Researcher: The target is the UPF0235 protein ENT25_14360 from a Desulfobacterales bacterium, possibly just one domain of it. The binder is a nanobody, numbered sequentially along its chain.

Target: METEALIRVKVTPRSSKNRIAGKEKGVYRVKVTSAPVEGKANDALIALLAEELGVPKRDIEVVSGKTGRLKRVRIRGMSEVAVTQVLDAKSQEQKARS

Starting nanobody: QVQLVESGGGLVQAGGSLRLSCAASERISSGSAMGWFRQAPGKEREFVAAINGSGVLTDYADSVKGRFTISRDNNKNTISLQMNSLKPEDTAVYYCAAVKYWSYYRDKDDVDHWGQGTQVTVSS

Predicted structure:
Amino acid sequence: METEALIRVKVTPRSSKNRIAGKEKGVYRVKVTSAPVEGKANDALIALLAEELGVPKRDIEVVSGKTGRLKRVRIRGMSEVAVTQVLDAKSQEQKARS
Amino acid sequence: QVQLVESGGGLVQAGGSLRLSCAASERISSGSAMGWFRQAPGKEREFVAAINGSGVLTDYADSVKGRFTISRDNNKNTISLQMNSLKPEDTAVYYCAAVKYWSYYRDKDDVDHWGQGTQVTVSS
Repeated sequence: METEALIRVKVTPRSSKNRIAGKEKGVYRVKVTSAPVEGKANDALIALLAEELGVPKRDIEVVSGKTGRLKRVRIRGMSEVAVTQVLDAKSQEQKARS
Repeated sequence: QVQLVESGGGLVQAGGSLRLSCAASERISSGSAMGWFRQAPGKEREFVAAINGSGVLTDYADSVKGRFTISRDNNKNTISLQMNSLKPEDTAVYYCAAVKYWSYYRDKDDVDHWGQGTQVTVSS
């Protein structure tokens, strides 16, 4: 099934590890270890999402907010339902451990 | 190099149940997939069920929905297929499969590693 998802993320650079840190008002909070240098944070975000979702990096694109912390991300090859199921579960893991 | 070892196949009467297991030699990533395909004599190998590394995502072929349940044990790198309400049409060799990307789980040509297969025979 050829599908795609569009999600919103807020990226925090210079964190201790790459992770999905939570969800607030429909926006996923994502922490990355990279410096806040243009391009590096986006690359770290794409790599994290590819690994967590099981989608090749080439199917993930930052479509808005390339220089800001608030970004819109397109994922090809997975439905929005499947993407949110994975990311919501990761966000809940953080709450359960706190 | 991932190795997959299946178990649990056998002979069962129609309406019965079987549970298949597949142990992977190493942990797969949360976004990867493991699953089951099956092949009946004279037919192409077909998708049966898949589960991703975290266990959050599952999917099933239409022909087995509601009857088969895929699950995983993260501590043992093992997946299982609980097969209920078995029909003679379910008779096949069942193959465990591992796929690098969840998004590729349905296509036998994208499978990276296969198990040896285990025979399931459902009699009338």

Where is the site?

Modeller: It covers the target's helical Glu51 to Leu53, the following loop from Gly54 to Arg58, loop residues Gly77 and Met78, and a helical face from Ala82 to Lys90. The nanobody's CDR1 meets the glutamates, CDR2 rests on the helical face, and CDR3 lies along the Gly54 loop. All structures and outcomes here are predictions, untested by experiment.

Researcher: Does mutating the nanobody's Ser103 to Asn do anything to binding?

Modeller: Yes, it weakens predicted binding. Ser103, in CDR3, hydrogen-bonds to the backbone of the target's Gly54. Asn gives that up and only leans against the target's Val55, apparently a poor exchange for a polar amide.

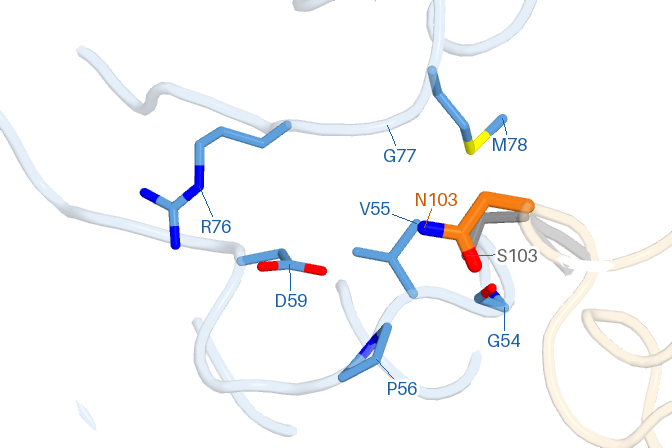
Ser103 to Asn near the target's Gly54, Val55 and Gly77, with the old side chain gray, the new one orange and target residues blue. Each close-up shows one of several predicted models, with close polar atoms joined by dashes; only those that persist from model to model count as bonds in the text.

Researcher: Does a design with Asn52 to Ser, Val56 to Pro, Leu57 to Arg and Tyr104 to Val retain less affinity than the starting one?

Modeller: Yes, far less is predicted, and it has no reliable placement. The nanobody's Val56 and Leu57 originally cover the target's Gln85 and Val86, while its Tyr104 hydrogen-bonds to the target's Arg58. Putting a charge on that largely nonpolar helix contact could be costly, but no mutation is isolated.

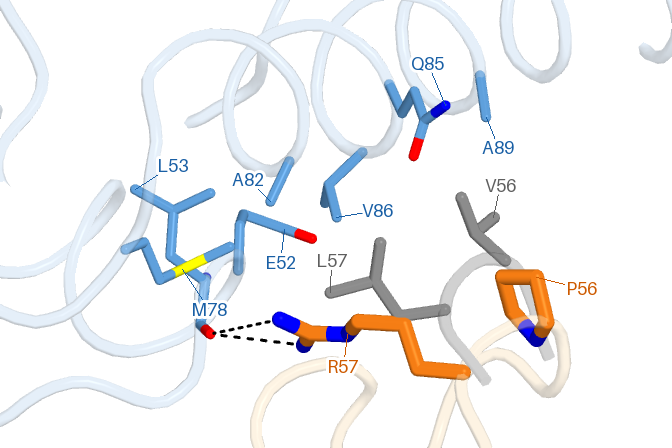
Leu57 to Arg and Val56 to Pro near the target's Ala82, Gln85 and Val86.

Researcher: What's the binding outcome of Gly31 to Lys with Tyr101 to Arg?

Modeller: A large predicted reduction, with no dependable pose. The nanobody's Gly31 had a backbone hydrogen bond to the target's Glu51, and its Tyr101 lay across the target's Gly54, Val55 and Pro56. Long, charged side chains may suit neither close contact.

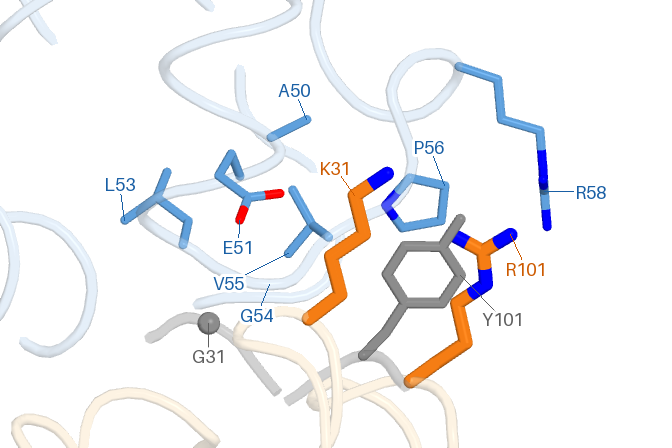
Tyr101 to Arg and Gly31 to Lys near the target's Glu51, Gly54 and Pro56.

Researcher: Is combining Ser30 to Met, Gly31 to Ser, Asn52 to Asp and Tyr101 to Arg predicted to strengthen or weaken binding?

Modeller: To weaken it greatly, leaving the pose uncertain. Met cannot reproduce the hydroxyl bond from the nanobody's Ser30 to the target's Glu52. Its Gly31 and Tyr101 are also replaced again, so the blame can't be divided.

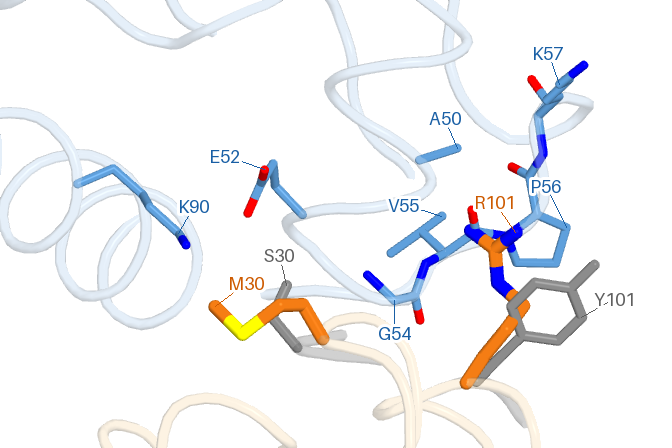
Tyr101 to Arg and Ser30 to Met, laid onto the earlier design's pose near the target's Glu52, Gly54 and Pro56.

Researcher: Do Ser30 to Arg, Ser32 to Gly, Val56 to Ala and Tyr105 to Met bring about stronger binding?

Modeller: No, predicted binding weakens sharply, and no trustworthy complex emerges. The nanobody's Ser32 and Tyr105 had no stable target contacts. Shrinking its Val56 would leave less surface against the target's Gln85 and Val86, though that is only one possible cause.

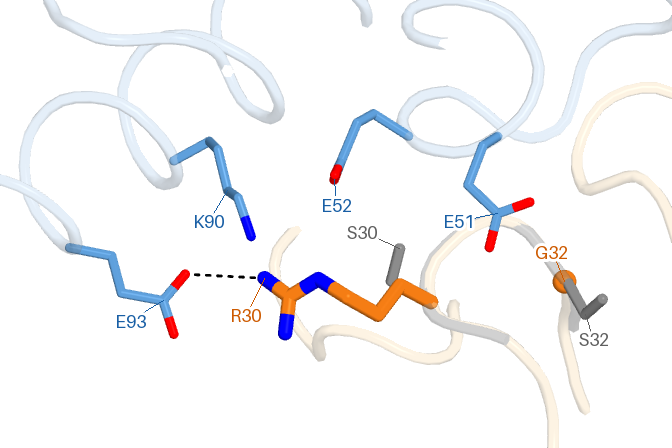
Ser30 to Arg and Ser32 to Gly near the target's Glu51, Glu52, Lys90 and Glu93.

Researcher: Do Gly31 to Ser, Asn52 to Gln, Leu57 to Ile and Tyr104 to Arg change binding?

Modeller: Yes, they greatly weaken it in the prediction, again without a credible pose. Arg replaces the nanobody tyrosine that bonded to the target's Arg58, which might bring like charges together. Ile also reshapes the contact with the target's Ala82, Gln85 and Val86. These effects can't be separated from the others.

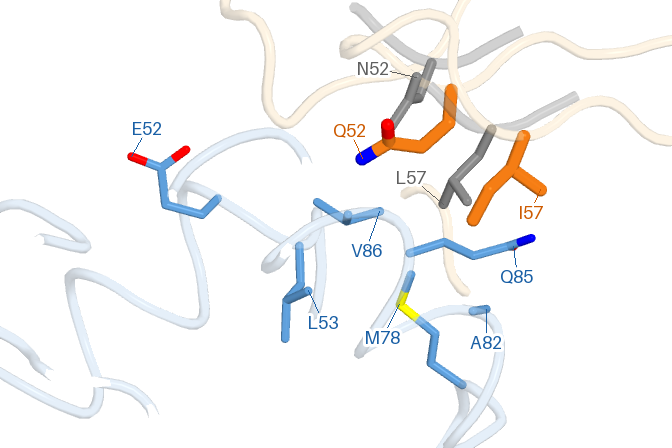
Leu57 to Ile and Asn52 to Gln near the target's Leu53, Ala82, Gln85 and Val86.

Researcher: Does the Ser54 to Asn design retain less affinity than the starting one?

Modeller: Yes, it is predicted to retain less. Neither side chain at this CDR2 position contacts the target steadily. The nanobody's Trp102 stops nestling against the target's Gly54, so the cost may be indirect.

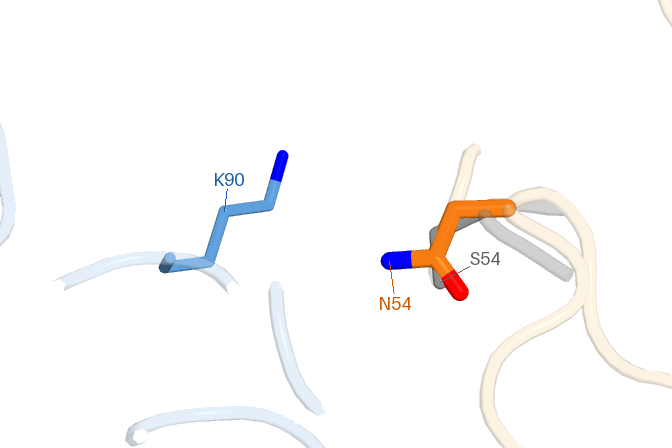
Ser54 to Asn near the target's Lys90.

Researcher: What's the binding outcome of Asn52 to Gln with Val99 to Gly?

Modeller: A predicted improvement, making this the best design so far, and both mutations carry forward. The nanobody's Asn52 only grazed the target's Val86, whereas Gln, one carbon longer, hydrogen-bonds to the backbone of the target's Leu53. That reach plausibly helps. CDR3 position 99 makes no lasting contact either way, but could contribute through loop shape.

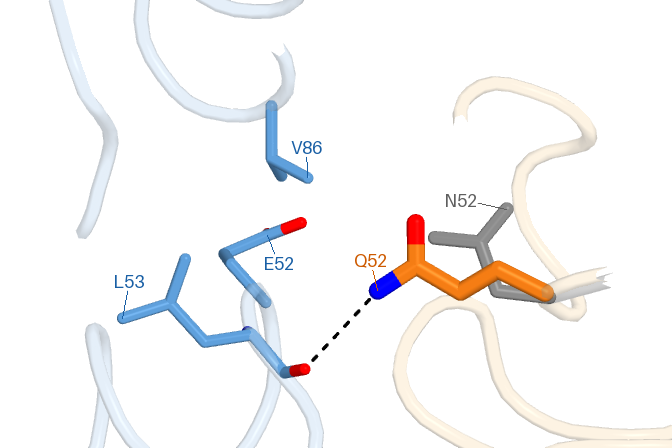
Asn52 to Gln near the target's Glu52, Leu53 and Val86.

Researcher: Is Tyr101 to Gln predicted to strengthen or weaken binding?

Modeller: To weaken it greatly. Gln still touches the target's Gly54 and Pro56 but loses Val55, and the nanobody's Ser103 loses a contact it had acquired with the target's Gly77. This lone mutation suggests that a broad aromatic ring covers the loop better than a flexible polar chain.

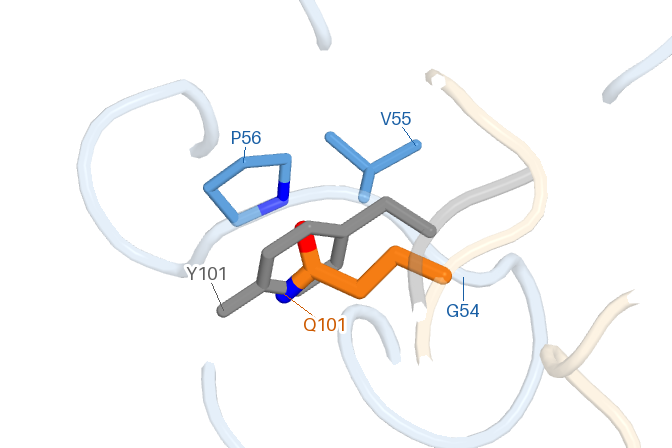
Tyr101 to Gln beside the target's Gly54, Val55 and Pro56.

Researcher: Does Gly31 to Ile give stronger binding than the best design so far?

Modeller: No, modelled binding weakens greatly. The backbone bond to the target's Glu51 disappears, along with hydrogen bonds from the nanobody's Ser30, Gln52 and Ser103. Having no side chain, glycine probably permits a close approach on which those other contacts depend.

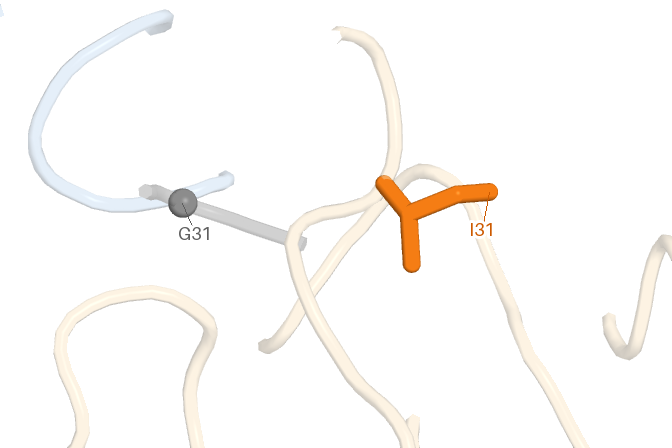
Gly31 to Ile, with the old binder laid onto the new pose and no target residue close enough to draw.

Researcher: Does Ser30 to Arg with Tyr104 to Met do anything to binding?

Modeller: Not really, it's predicted to be neutral, so neither is kept. Arg trades the serine's hydrogen bond for salt bridges with the target's Glu52 and Glu93, but sits near its positive Lys90. Met keeps the tyrosine's contact with the target's Pro56 while losing the bond to Arg58. Gains and losses may cancel.

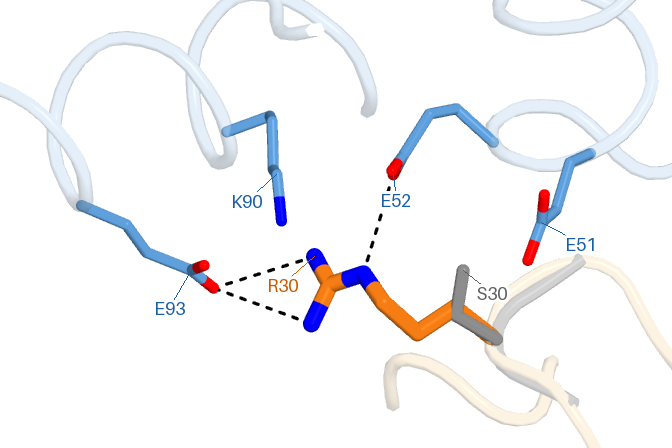
Ser30 to Arg near the target's Glu52, Lys90 and Glu93.

Researcher: Does a design with Gly31 to Glu and Tyr101 to Ala retain less affinity than the best so far?

Modeller: Yes, far less is expected, and its position on the target is unresolved. Glu adds bulk and negative charge near the target's Glu51, while Ala removes the ring covering its Gly54 loop. Either could be responsible.

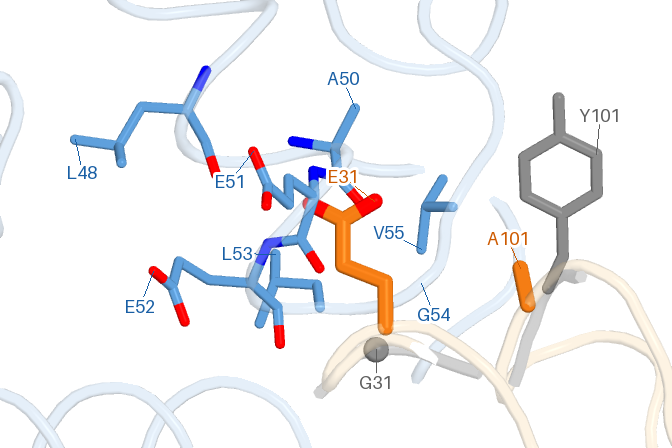
Gly31 to Glu and Tyr101 to Ala, laid onto the earlier design's pose near the target's Glu51, Glu52, Gly54 and Val55.

Researcher: What's the binding outcome of Asp110 to Lys?

Modeller: A predicted improvement, so Lys110 joins the best design so far. This CDR3 position has no persistent target contact before or after, so contacts don't explain it. Reversing the charge might alter loop conformation or longer-range electrostatics.

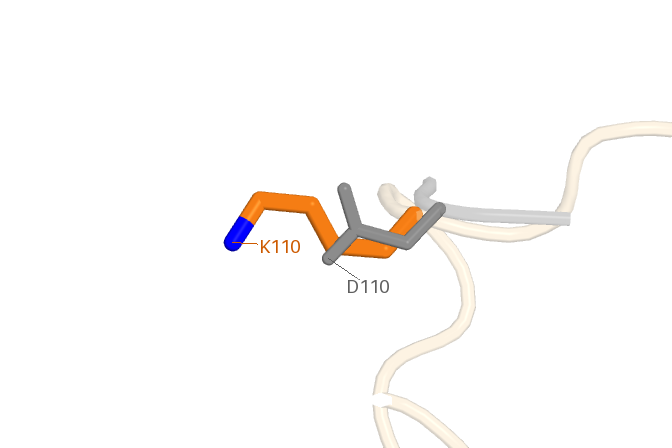
Asp110 to Lys, with no target residue close enough to draw.

Researcher: Is Val56 to Ile with Ser103 to Phe predicted to strengthen or weaken binding?

Modeller: To weaken it greatly, despite new contacts. Ile extends to the target's Ala89, and the nanobody's Ser30 gains a bond to the target's Lys90. Phe keeps the backbone bond to the target's Gly54, loses the hydroxyl bond, and spreads over Val55, Pro56 and Asp59 as well as Gly77. A bulky ring beside an acidic residue may fit poorly, though Ile could share the blame.

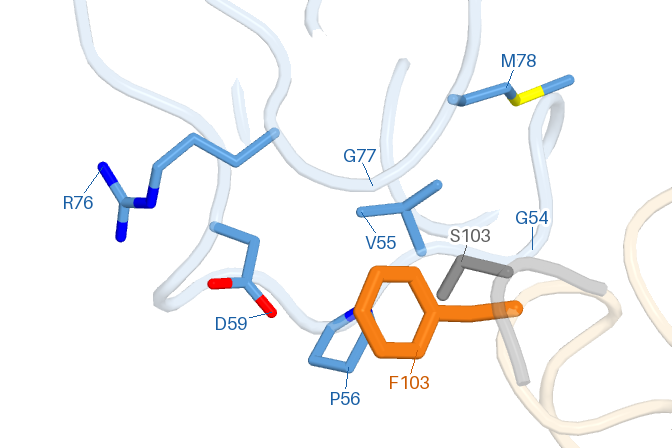
Ser103 to Phe near the target's Gly54, Val55, Pro56, Asp59 and Gly77.

Researcher: Does Tyr105 to Leu bring about stronger binding?

Modeller: No, predicted binding weakens. Neither residue touches the target consistently, leaving the loss unexplained by contacts. The ring may help support the nanobody's CDR3.

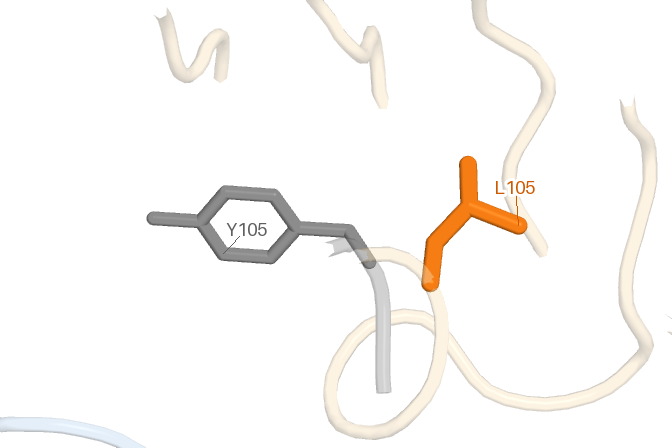
Tyr105 to Leu, with no target residue close enough to draw.

Researcher: Do Gly31 to Leu, Gln52 to Val, Tyr101 to Leu and Ser103 to Ala affect binding?

Modeller: Yes, they weaken predicted binding severely, and no reliable pose remains. The nanobody's Gly31, by now only brushing the target from Glu51 to Gly54, gains bulk, and its Tyr101 loses the ring. Val and Ala cannot make the side-chain bonds to the backbone of the target's Leu53 and Gly54. Any of these could contribute.

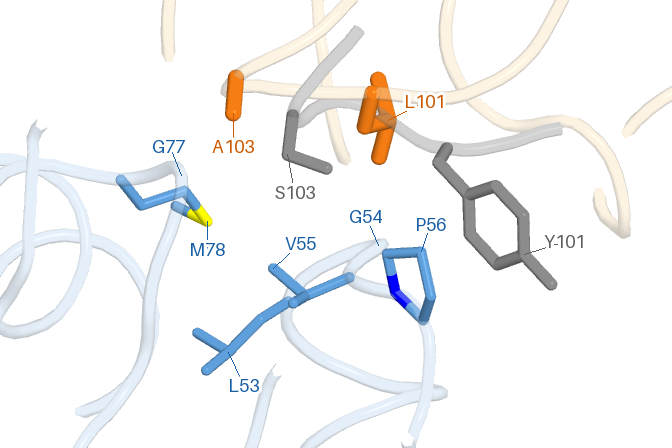
Ser103 to Ala and Tyr101 to Leu, laid onto the earlier design's pose near the target's Gly54, Val55, Pro56 and Gly77.

Researcher: Does a design with Ser29 to Thr, Ser32 to Gly, Ser54 to Asn and Ser103 to Pro retain less affinity than the best so far?

Modeller: No, it is predicted to hold more, and all of them carry forward. The nanobody's Asn54 now hydrogen-bonds to the backbone of the target's Glu52. Pro103 gives up the serine's bonds to the target's Gly54 and sits against Val55 and Gly77, where a compact, rigid ring may fit well. Gly32 skims the target's Gly54, and Thr29 makes no steady contact.

Elsewhere, the nanobody's Ser30 and Val56 gain packing against the target's Glu52 and Ala89, while its Trp102 and Tyr104 lose packing against the target's Gly54 and Pro56. No single mutation can take the credit, and since Asn54 was unfavorable alone earlier, context seems to matter.

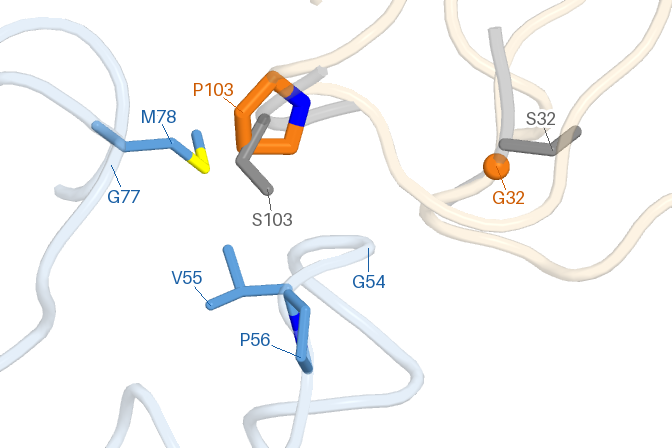
Ser103 to Pro and Ser32 to Gly near the target's Gly54, Val55 and Gly77.

Researcher: What's the binding outcome of Asn54 to Gln?

Modeller: A predicted reduction. Gln keeps the bond to the target's Glu52 backbone and also bonds to its side chain. However, the nanobody's Gln52 loses its bond to the target's Leu53, and its Val56 loses the target's Ala89. The extra length may displace CDR2.

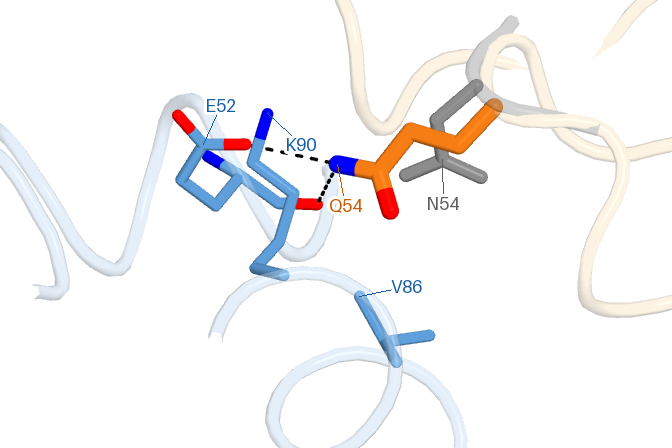
Asn54 to Gln near the target's Glu52, Val86 and Lys90.

Researcher: Which design is best overall?

Modeller: The one with Ser29 to Thr, Ser32 to Gly, Asn52 to Gln, Ser54 to Asn, Val99 to Gly, Ser103 to Pro and Asp110 to Lys. It is predicted to bind far better than the start, with a confidently modelled interface.

Final nanobody: QVQLVESGGGLVQAGGSLRLSCAASERITSGGAMGWFRQAPGKEREFVAAIQGNGVLTDYADSVKGRFTISRDNNKNTISLQMNSLKPEDTAVYYCAAGKYWPYYRDKDKVDHWGQGTQVTVSS

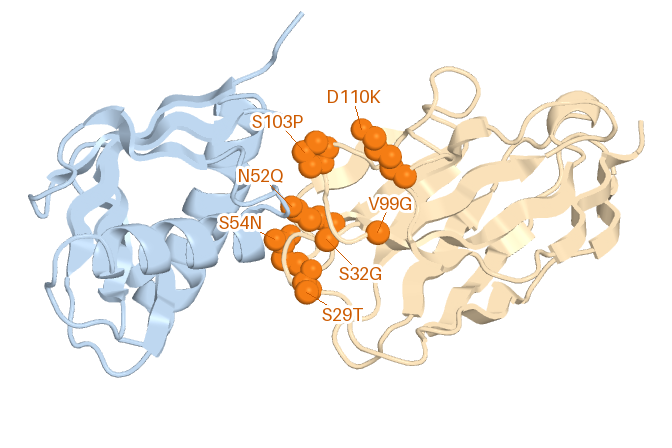
The whole final complex, with the target pale blue, the binder pale orange and side chains that differ from the start as orange spheres.

Researcher: What does this target want from a binder?

Modeller: The predictions favor a close fit to its exposed backbone from Glu51 to Gly54. On the nanobody, that means glycine at 31, a hydrogen-bonding side chain at 30, and amides of suitable length, Gln52 and Asn54. Aromatic Tyr101 covers the target's Gly54 loop, Trp102 bonds to that backbone and touches the target's Met78, and Tyr104 reaches the target's Arg58. Compact Pro103 suits this combination. Nonpolar Val56 and Leu57 cover the target's helix around Val86, although neither is varied alone. Away from direct contact, Tyr105 and Lys110 are favored.

The predictions argue against adding a side chain at nanobody position 31, removing the ring at 101, lengthening Asn54 or, less certainly, adding bulk at 103. They also caution against extra contacts that come at the expense of neighboring ones.